The target was a 4'-phosphopantetheinyl transferase domain-containing protein from Geodermatophilaceae.

Target sequence: MPGPRLWWVDLRADDGVVAYAEGLLTDGERSRARRGVPAVHRRRVLLRAALRSLLAAELGVPAQEAPVTTTPAGRPELPGTSLDVSCSADGALGLVALATGLRVGVDVETIAPWDPAVLDEGWLHPDERAELTALPVEARPTALTRCWTQKEAVLKGLGTGLGGGPARLRTPVGPGGGEVSRWTVRAVPAPSDRVASVATSSLDGRHRPGWQTGAVRPSTFRWREATA

Starting nanobody, numbered sequentially along the chain: EVQLVESGGGLVQAGGSLRLSCAASGFTFDEEHFGWYRQAPGKQRVVVASIAKNGSTIYPDSVKGRFTISRDNAKNTVYLQMNSLKPEDTAVYYCAKREGFVGPWNHWGQGTQVTVSS

Here is the predicted structure of the unmutated complex.
Amino acid sequence: MPGPRLWWVDLRADDGVVAYAEGLLTDGERSRARRGVPAVHRRRVLLRAALRSLLAAELGVPAQEAPVTTTPAGRPELPGTSLDVSCSADGALGLVALATGLRVGVDVETIAPWDPAVLDEGWLHPDERAELTALPVEARPTALTRCWTQKEAVLKGLGTGLGGGPARLRTPVGPGGGEVSRWTVRAVPAPSDRVASVATSSLDGRHRPGWQTGAVRPSTFRWREATA
Amino acid sequence: EVQLVESGGGLVQAGGSLRLSCAASGFTFDEEHFGWYRQAPGKQRVVVASIAKNGSTIYPDSVKGRFTISRDNAKNTVYLQMNSLKPEDTAVYYCAKREGFVGPWNHWGQGTQVTVSS
């Protein structure tokens, strides 16, 4: 079974590229994007247009006709198809995933200075909290960010806010990825000030640990590459 | 200007319910994480609920099953529904926001008083 395909999307672009990207969206998507301040509006346009461009290529349809819908929480879906998608953005860096026959979620986050109170906020599984407090203090911001991106990736793949939330998920604290319930979480190589994770769930229910041993390396998305 | 304005506090009998609101302005609401904290007299401010930008919710065990955080992105408002209130829930309740989920809270509201009588 092929794994998910991932792309980094540069969410900085000149006005011409943004105008082109707006042309790929539906009216509803443009309206939703306008709810943010101008920089956020431009990033939302670029990220959704990149998703639609990738789906257009995959499905052989014009970008506006790709059968993608958006949940109230903003998650893209393709009901009635074998495709699943996930998007994440952190500042001007976007991440898009596409999977066939799998559920998929992705998340990318900047490694920020941490506040020790985060350990007591209730989103960490008790075992994760114990492992994090055993790490050297300087390693904790990256490890905390990894735990959060793994939980977000799984929750995005589930597509719903299930009871118990992120604390019920025990994710690997180290960089190697692993299994979380029926999900496989893996590292996504990212710029050094970021952490990114991808989560997948097999539709056949069979779990095959170790057969996918590396990080999932994204391609770079490029605007207006007509014949690549 | 960033603003977070709490409302809905008051006096309620034990076993009762209250719904707190936090009206937000001056930033892009959909891109932020929010939390409710409380501070009882003489105690430290502690988290009672948080909600990520994607809608994921987090609760400490002390309020689990009794409190519900929610967000309405169309109204730029965060809510805290508090049920089965106990005198121990008496505190000033604060709304807070942050841009990165694992980073510090960067803005706080003024707080709203909740008093639960026996």

All structures and outcomes described here were computed predictions, and binding was never measured.

## Candidate 1: positions 30 and 58

Two binder mutations came first, aspartate 30 to glutamate in CDR1 and isoleucine 58 to alanine in CDR2. Asp30 had formed salt bridges with the target's Arg35 and Arg44, while Ile58 lay against its Gly122, Trp123 and Pro166. Predicted affinity was higher, and this candidate became the working design. Glu30 kept only the Arg44 bridge, and Ala58 no longer reached Pro166, so the contacts did not explain the gain.

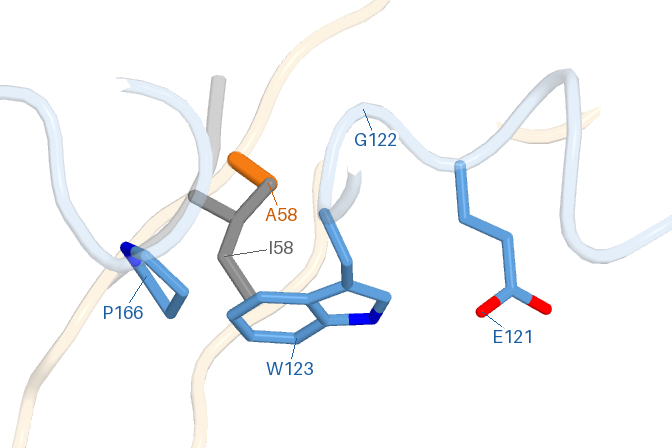
Isoleucine 58 to alanine, with the old side chain gray, the new one orange, and target residues including Gly122, Trp123 and Pro166 blue. Each close-up shows one of several predicted models, with close polar atoms joined by dashes; the text goes by what most predictions agree on, which may be fewer bonds.

## Candidate 2: positions 50 and 101

Serine 50 to aspartate in CDR2 was paired with phenylalanine 101 to valine in CDR3. Ser50 had touched the target's Trp123, and Phe101 its Leu144, Thr145 and Trp148. The pair underperformed the working design in silico. The nanobody sat differently, with Asp50 against target Leu162 and Val101 against Leu155, Gly161 and Leu162, plus a backbone hydrogen bond to Glu152. Either the lost ring or the added charge could have unsettled the earlier arrangement.

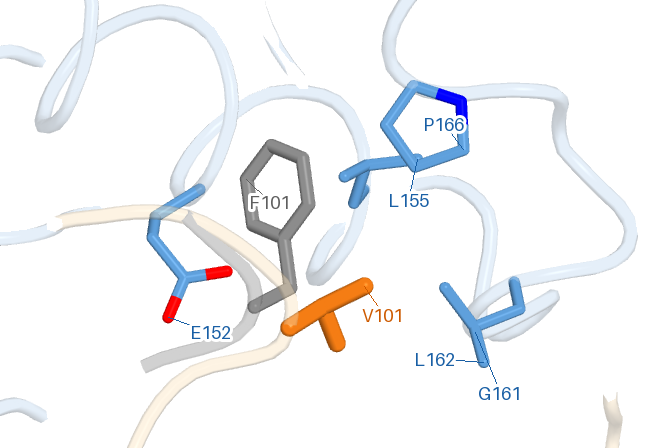
Phenylalanine 101 to valine near target Glu152, Leu155 and Leu162, with the old binder laid onto the new pose.

## Candidate 3: position 98

The mutation of arginine 98 to asparagine replaced a CDR3 residue that formed a salt bridge with target Glu121. Predicted affinity was far lower, and the nanobody could not be placed reliably. Short, neutral asparagine offers neither the reach nor the charge of arginine, which suggested that the bridge was an anchor.

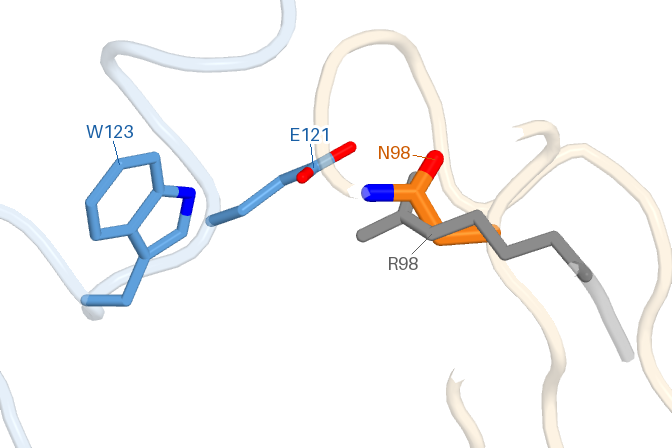
Arginine 98 to asparagine, with target Glu121 and Trp123.

## Candidate 4: positions 100 and 102

CDR3 received two mutations, glycine 100 to histidine and valine 102 to threonine. Gly100 had no consistent partner, whereas Val102 touched the target's Ala112, Val118 and Leu144. This candidate outperformed the working design by a wide margin in silico and replaced it.

In a shifted pose, His100 met target Thr110 and Ala112, and Thr102 settled among Trp123, Leu144 and Trp148. The binder's Glu31 also picked up target Val40. Histidine plausibly supplied a packing surface that glycine lacked, while threonine kept a branched shape and added a hydroxyl, but this comparison could not apportion the gain.

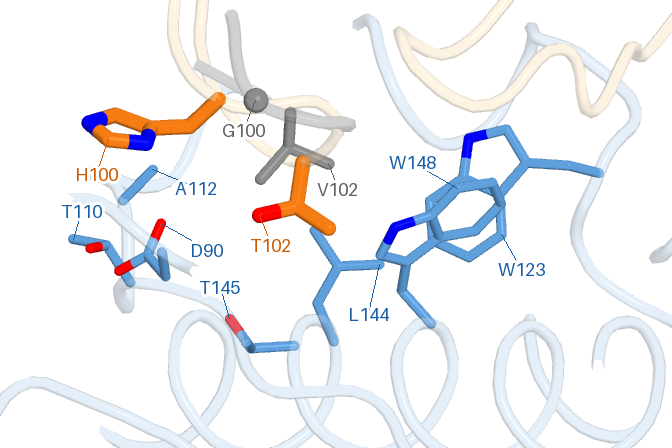
Valine 102 to threonine and glycine 100 to histidine, with target Thr110, Ala112, Trp123, Leu144 and Trp148.

## Candidate 5: position 50

Binder Ser50 now only grazed target Glu121. Mutating serine 50 to arginine left predicted affinity much lower. Arg50 formed a salt bridge with Glu121 and leaned on target Trp123, but binder Ser56 lost its hydrogen bond to target Glu152, and binder Thr102 left target Trp148. The long side chain probably made room for itself at the expense of more useful contacts.

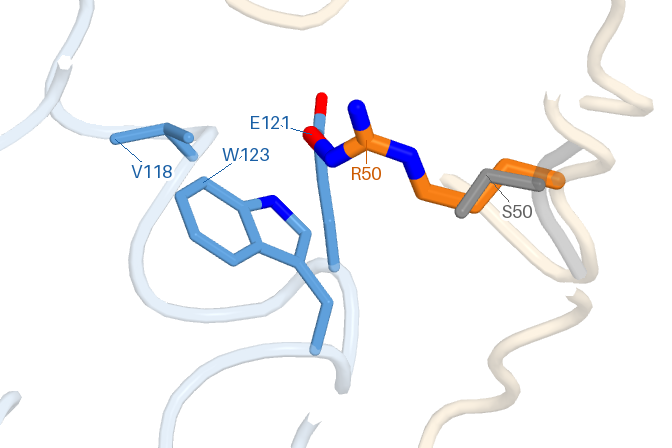
Serine 50 to arginine beside target Val118, Glu121 and Trp123.

## Candidate 6: positions 30 and 57

A reversion of glutamate 30 to aspartate accompanied threonine 57 to alanine in CDR2. Glu30 had paired with target Arg44, and Thr57 had brushed target Pro166. Predicted affinity was essentially unchanged, and the working design stayed. Asp30 preserved the salt bridge, while Ala57 made only glancing contact with target Leu162, Gly165 and Pro166. Either acid appeared able to serve Arg44.

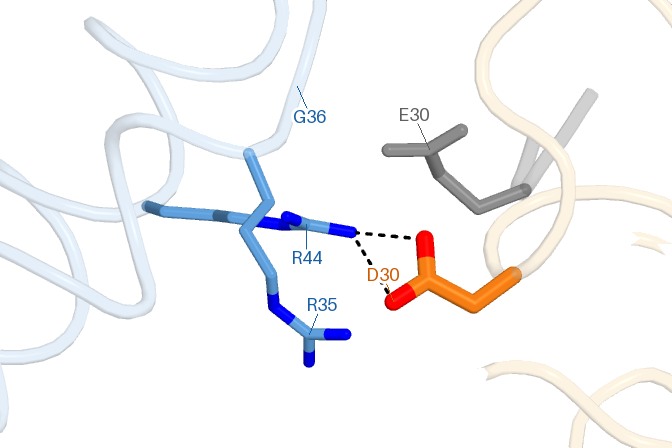
Glutamate 30 to aspartate, with target Arg35, Gly36 and Arg44.

## Candidate 7: positions 54 and 100

This candidate combined asparagine 54 to glycine in CDR2 with histidine 100 to tyrosine. Asn54 had hydrogen-bonded to the target's Glu152, and His100 had rested on its Thr110 and Ala112. The result was level with the working design in silico and was not kept. Gly54 had no lasting contact, and Tyr100 retained only Thr110. The Asn54 bond seemed dispensable, unless the two mutations offset each other.

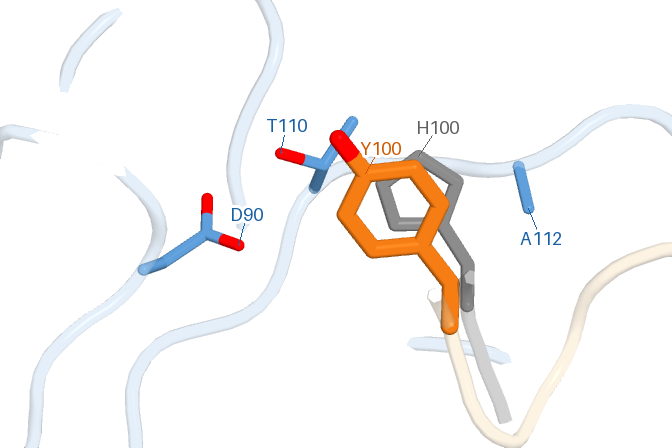
Histidine 100 to tyrosine near target Asp90, Thr110 and Ala112.

## Candidate 8: positions 100 and 102

Histidine 100 to arginine was tested with threonine 102 to valine. His100 had covered the target's Thr110 and Ala112, and Thr102 its Trp123, Leu144 and Trp148. Together the mutations gave lower predicted affinity. Arg100 lost Ala112, and Val102 lost Trp148. Binder Ser56 traded its bond to target Glu152 for contact with Pro166, and binder Thr28 gained target Gly36. Less complete CDR3 packing may have been responsible, though neither mutation could be singled out.

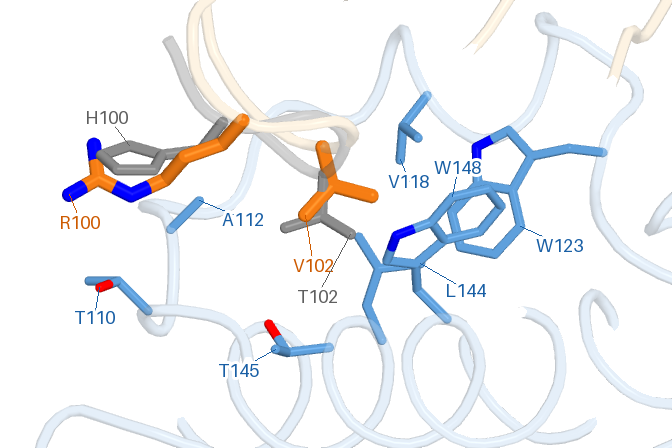
Threonine 102 to valine and histidine 100 to arginine, with target Thr110, Ala112, Trp123, Leu144 and Trp148.

## Candidate 9: positions 30 and 101

The next mutations were glutamate 30 to arginine and phenylalanine 101 to serine. Glu30 had bridged to target Arg44, and Phe101 had lain against target Trp123 and Trp148. The candidate underperformed severely in silico, with no dependable model of the complex. Charge repulsion at Arg44 and the removal of aromatic packing were both plausible causes.

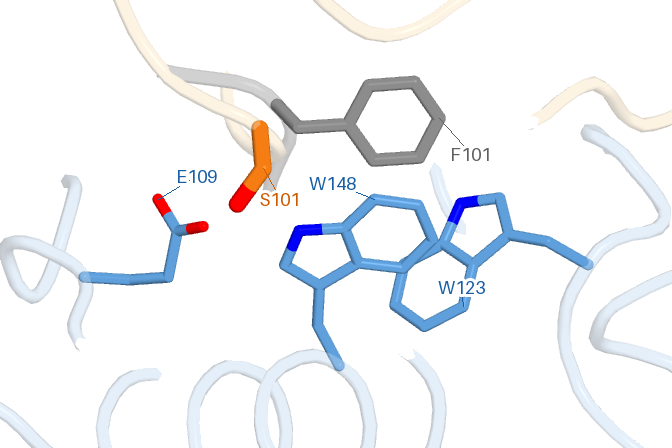
Phenylalanine 101 to serine, laid onto the earlier design's pose beside target Glu109, Trp123 and Trp148.

## Candidate 10: positions 57 and 104

Threonine 57 to alanine returned, now with proline 104 to glutamate in CDR3. Thr57 had skimmed target Pro166, and Pro104 had rested against target Asp115. Predicted affinity came out lower. Ala57 remained peripheral, and Glu104 scarcely reached Asp115, perhaps because the two acids repelled. Binder Ala52 and Ser56 found new packing, but the binder's Glu31, Ser56 and Thr102 lost their links to target Val40, Glu152 and Trp123, respectively.

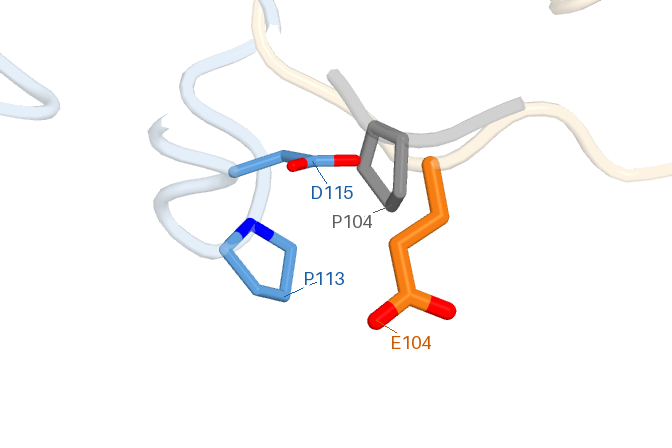
Proline 104 to glutamate, with target Pro113 and Asp115.

## Candidate 11: positions 56 and 58

Two CDR2 side chains were enlarged, serine 56 to arginine and alanine 58 to tyrosine. Ser56 had hydrogen-bonded to target Glu152, and Ala58 had touched target Trp123. In silico the candidate roughly matched the working design, which was retained. Arg56 formed a salt bridge with Glu152 and met target Leu155, while Tyr58 spread across Trp123, Trp148 and Pro166. The cost of ordering and desolvating larger side chains may have cancelled the benefit of these contacts.

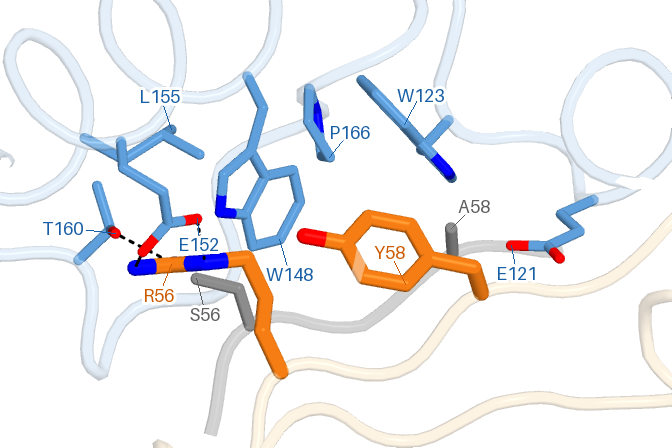
Alanine 58 to tyrosine and serine 56 to arginine, with target Trp123, Trp148, Glu152, Leu155 and Pro166.

## Candidate 12: position 104

Proline 104 to glutamate was tested alone, again replacing the ring that lay against target Asp115. It underperformed in silico. Glu104 still touched Asp115, but binder Thr102 lost target Trp123 and Trp148, and binder Ser56 lost its bond to Glu152. New packing by the binder's Ser50, Ala52 and Phe101 evidently did not compensate. Proline probably helped hold CDR3 in shape, whereas glutamate loosened the loop and brought like charges together.

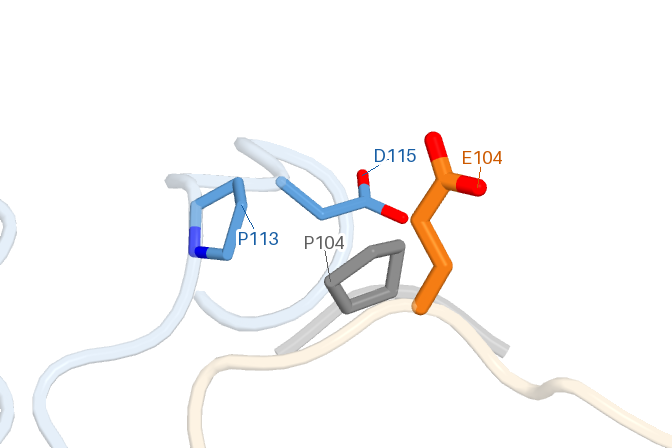
Proline 104 to glutamate as a single mutation, beside target Pro113 and Asp115.

## Candidate 13: positions 50 and 104

Serine 50 to histidine was combined with proline 104 to asparagine. Ser50 had been in marginal contact with target Glu121, and Pro104 in closer contact with target Asp115. Predicted affinity was lower for the pair. The pose moved, bringing His50 onto target Trp123 and leaving Asn104 at the edge of Asp115. Binder Ser56 and Phe101 gained packing, but the binder's Val47, Ser56 and Thr102 parted from target Glu121, Glu152 and Trp123, respectively. Since asparagine is neutral, bulk at 50 or the missing proline seemed likelier causes than repulsion.

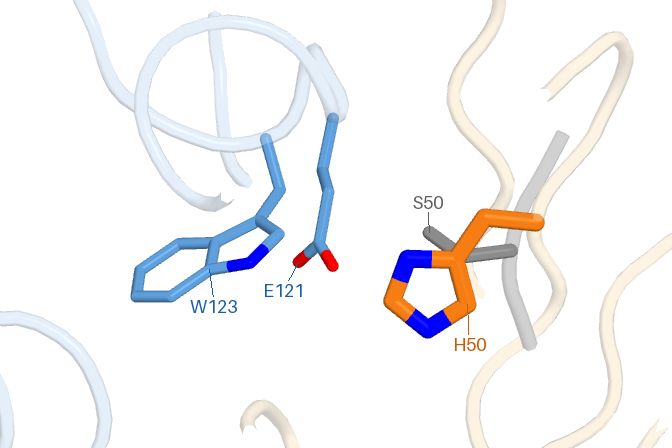
Serine 50 to histidine, with target Glu121 and Trp123.

## Candidate 14: position 56

Serine 56 to threonine added a methyl group to the CDR2 residue that hydrogen-bonded to target Glu152. Predicted affinity was higher, making this the working design. Thr56 kept the bond and also nestled against target Trp148 and Pro166. Farther away, binder Glu30 reached target Val40, and binder Lys53 hydrogen-bonded to the backbone of target Ala89. The methyl probably added nonpolar contact without displacing the hydroxyl.

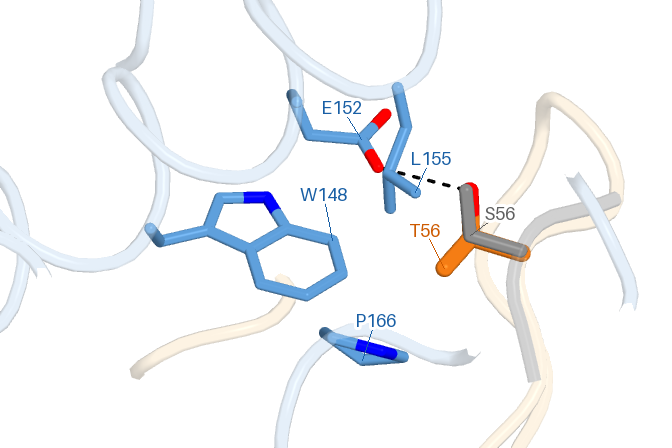
Serine 56 to threonine among target Trp148, Glu152, Leu155 and Pro166.

## Candidate 15: positions 56 and 102

Threonine 56 to asparagine came with threonine 102 to leucine. Thr56 had engaged the target's Trp148, Glu152 and Pro166, and Thr102 its Trp123, Leu144 and Trp148. This combination greatly underperformed in silico. Asn56 held only Pro166 and Leu102 only Leu144. The recently gained contacts of binder Glu30 and Lys53 vanished, although others appeared, including a salt bridge from binder Glu31 to target Arg44. One or both replacements probably fitted less well than compact, beta-branched threonine.

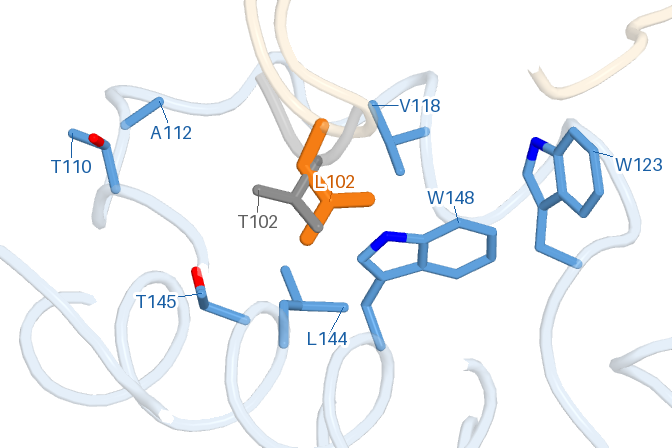
Threonine 102 to leucine, with target Trp123, Leu144 and Trp148.

## Candidate 16: positions 52 and 59

The mutations alanine 52 to lysine and tyrosine 59 to phenylalanine both fell in CDR2. Ala52 had sat against the target's Trp148, while Tyr59 lightly touched its Glu121 and Gly122. A far lower predicted affinity followed. Lys52 kept Trp148 and formed salt bridges with target Glu109 and Glu152, and Phe59 behaved like the tyrosine. Binder Ala58 and Trp105 gained contacts, but Glu30 and Lys53 lost target Val40 and Ala89. Confining a long, charged side chain in alanine's place may have cost more than the bridges returned, although the lysine was not tested alone.

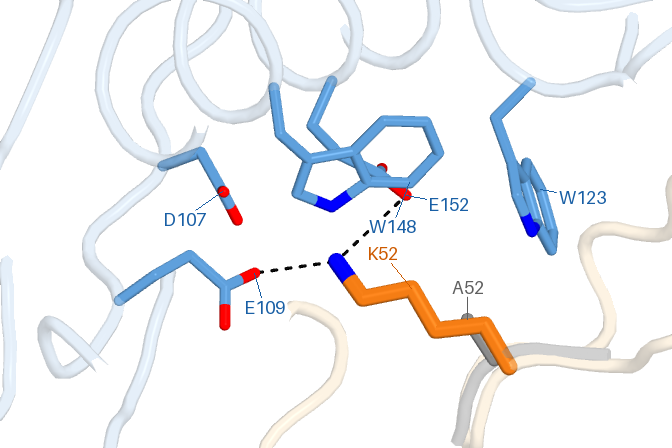
Alanine 52 to lysine near target Glu109, Trp148 and Glu152.

## Candidate 17: position 102

Threonine 102 to valine exchanged a hydroxyl for a methyl where CDR3 met target Trp123, Leu144 and Trp148. The mutant underperformed the working design in silico. Val102 retained those neighbours and added Thr145, yet binder Glu30 lost target Val40, and binder Pro104 lost target Asp115. Local packing did not explain the preference for threonine, whose hydroxyl may have influenced the shape or solvation of the loop.

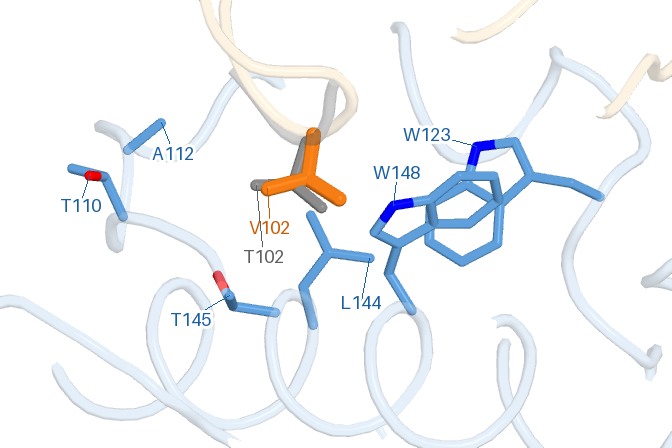
Threonine 102 to valine, with target Trp123, Leu144, Thr145 and Trp148.

## The final design and what the predictions favored

Candidate 14 was the best overall, with a confidently modelled interface and far higher predicted affinity than the starting nanobody. It carried aspartate 30 to glutamate, serine 56 to threonine, isoleucine 58 to alanine, glycine 100 to histidine and valine 102 to threonine.

Final sequence: EVQLVESGGGLVQAGGSLRLSCAASGFTFEEEHFGWYRQAPGKQRVVVASIAKNGTTAYPDSVKGRFTISRDNAKNTVYLQMNSLKPEDTAVYYCAKREHFTGPWNHWGQGTQVTVSS

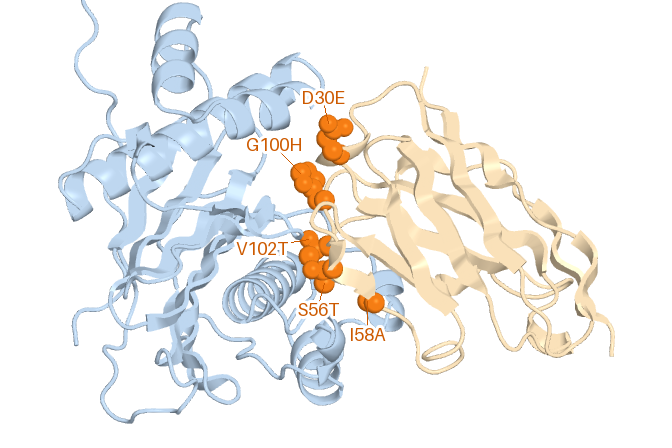
The final complex, with the target pale blue, the binder pale orange and the side chains that differ from the start as orange spheres.

The predictions favored a close fit around the target's Trp123 and Trp148, supplied by the binder's aromatic Phe101 and compact Ala52, Thr56, Ala58 and Thr102. Single mutations supported threonine over serine at 56, where it combined packing with a hydrogen bond to target Glu152, and over valine at 102. They also supported binder Arg98 opposite target Glu121 and binder Pro104 beside target Asp115.

Evidence for the other binder positions came from paired mutations and was less certain. It pointed to keeping the ring at 101, either acid at 30 facing target Arg44, and histidine or perhaps tyrosine at 100 against target Thr110. Positions 54, 57 and 58 appeared more tolerant.

The predictions disfavored removing Arg98 or Pro104, and they went against candidates that shrank Phe101 or enlarged binder positions 50, 52 or 102. None of the candidates with a new salt bridge from position 50, 52 or 56 had higher predicted affinity. In silico, this target favored a binder that kept its existing charge pairs and met the two tryptophans with an aromatic ring surrounded by small, well-fitted side chains.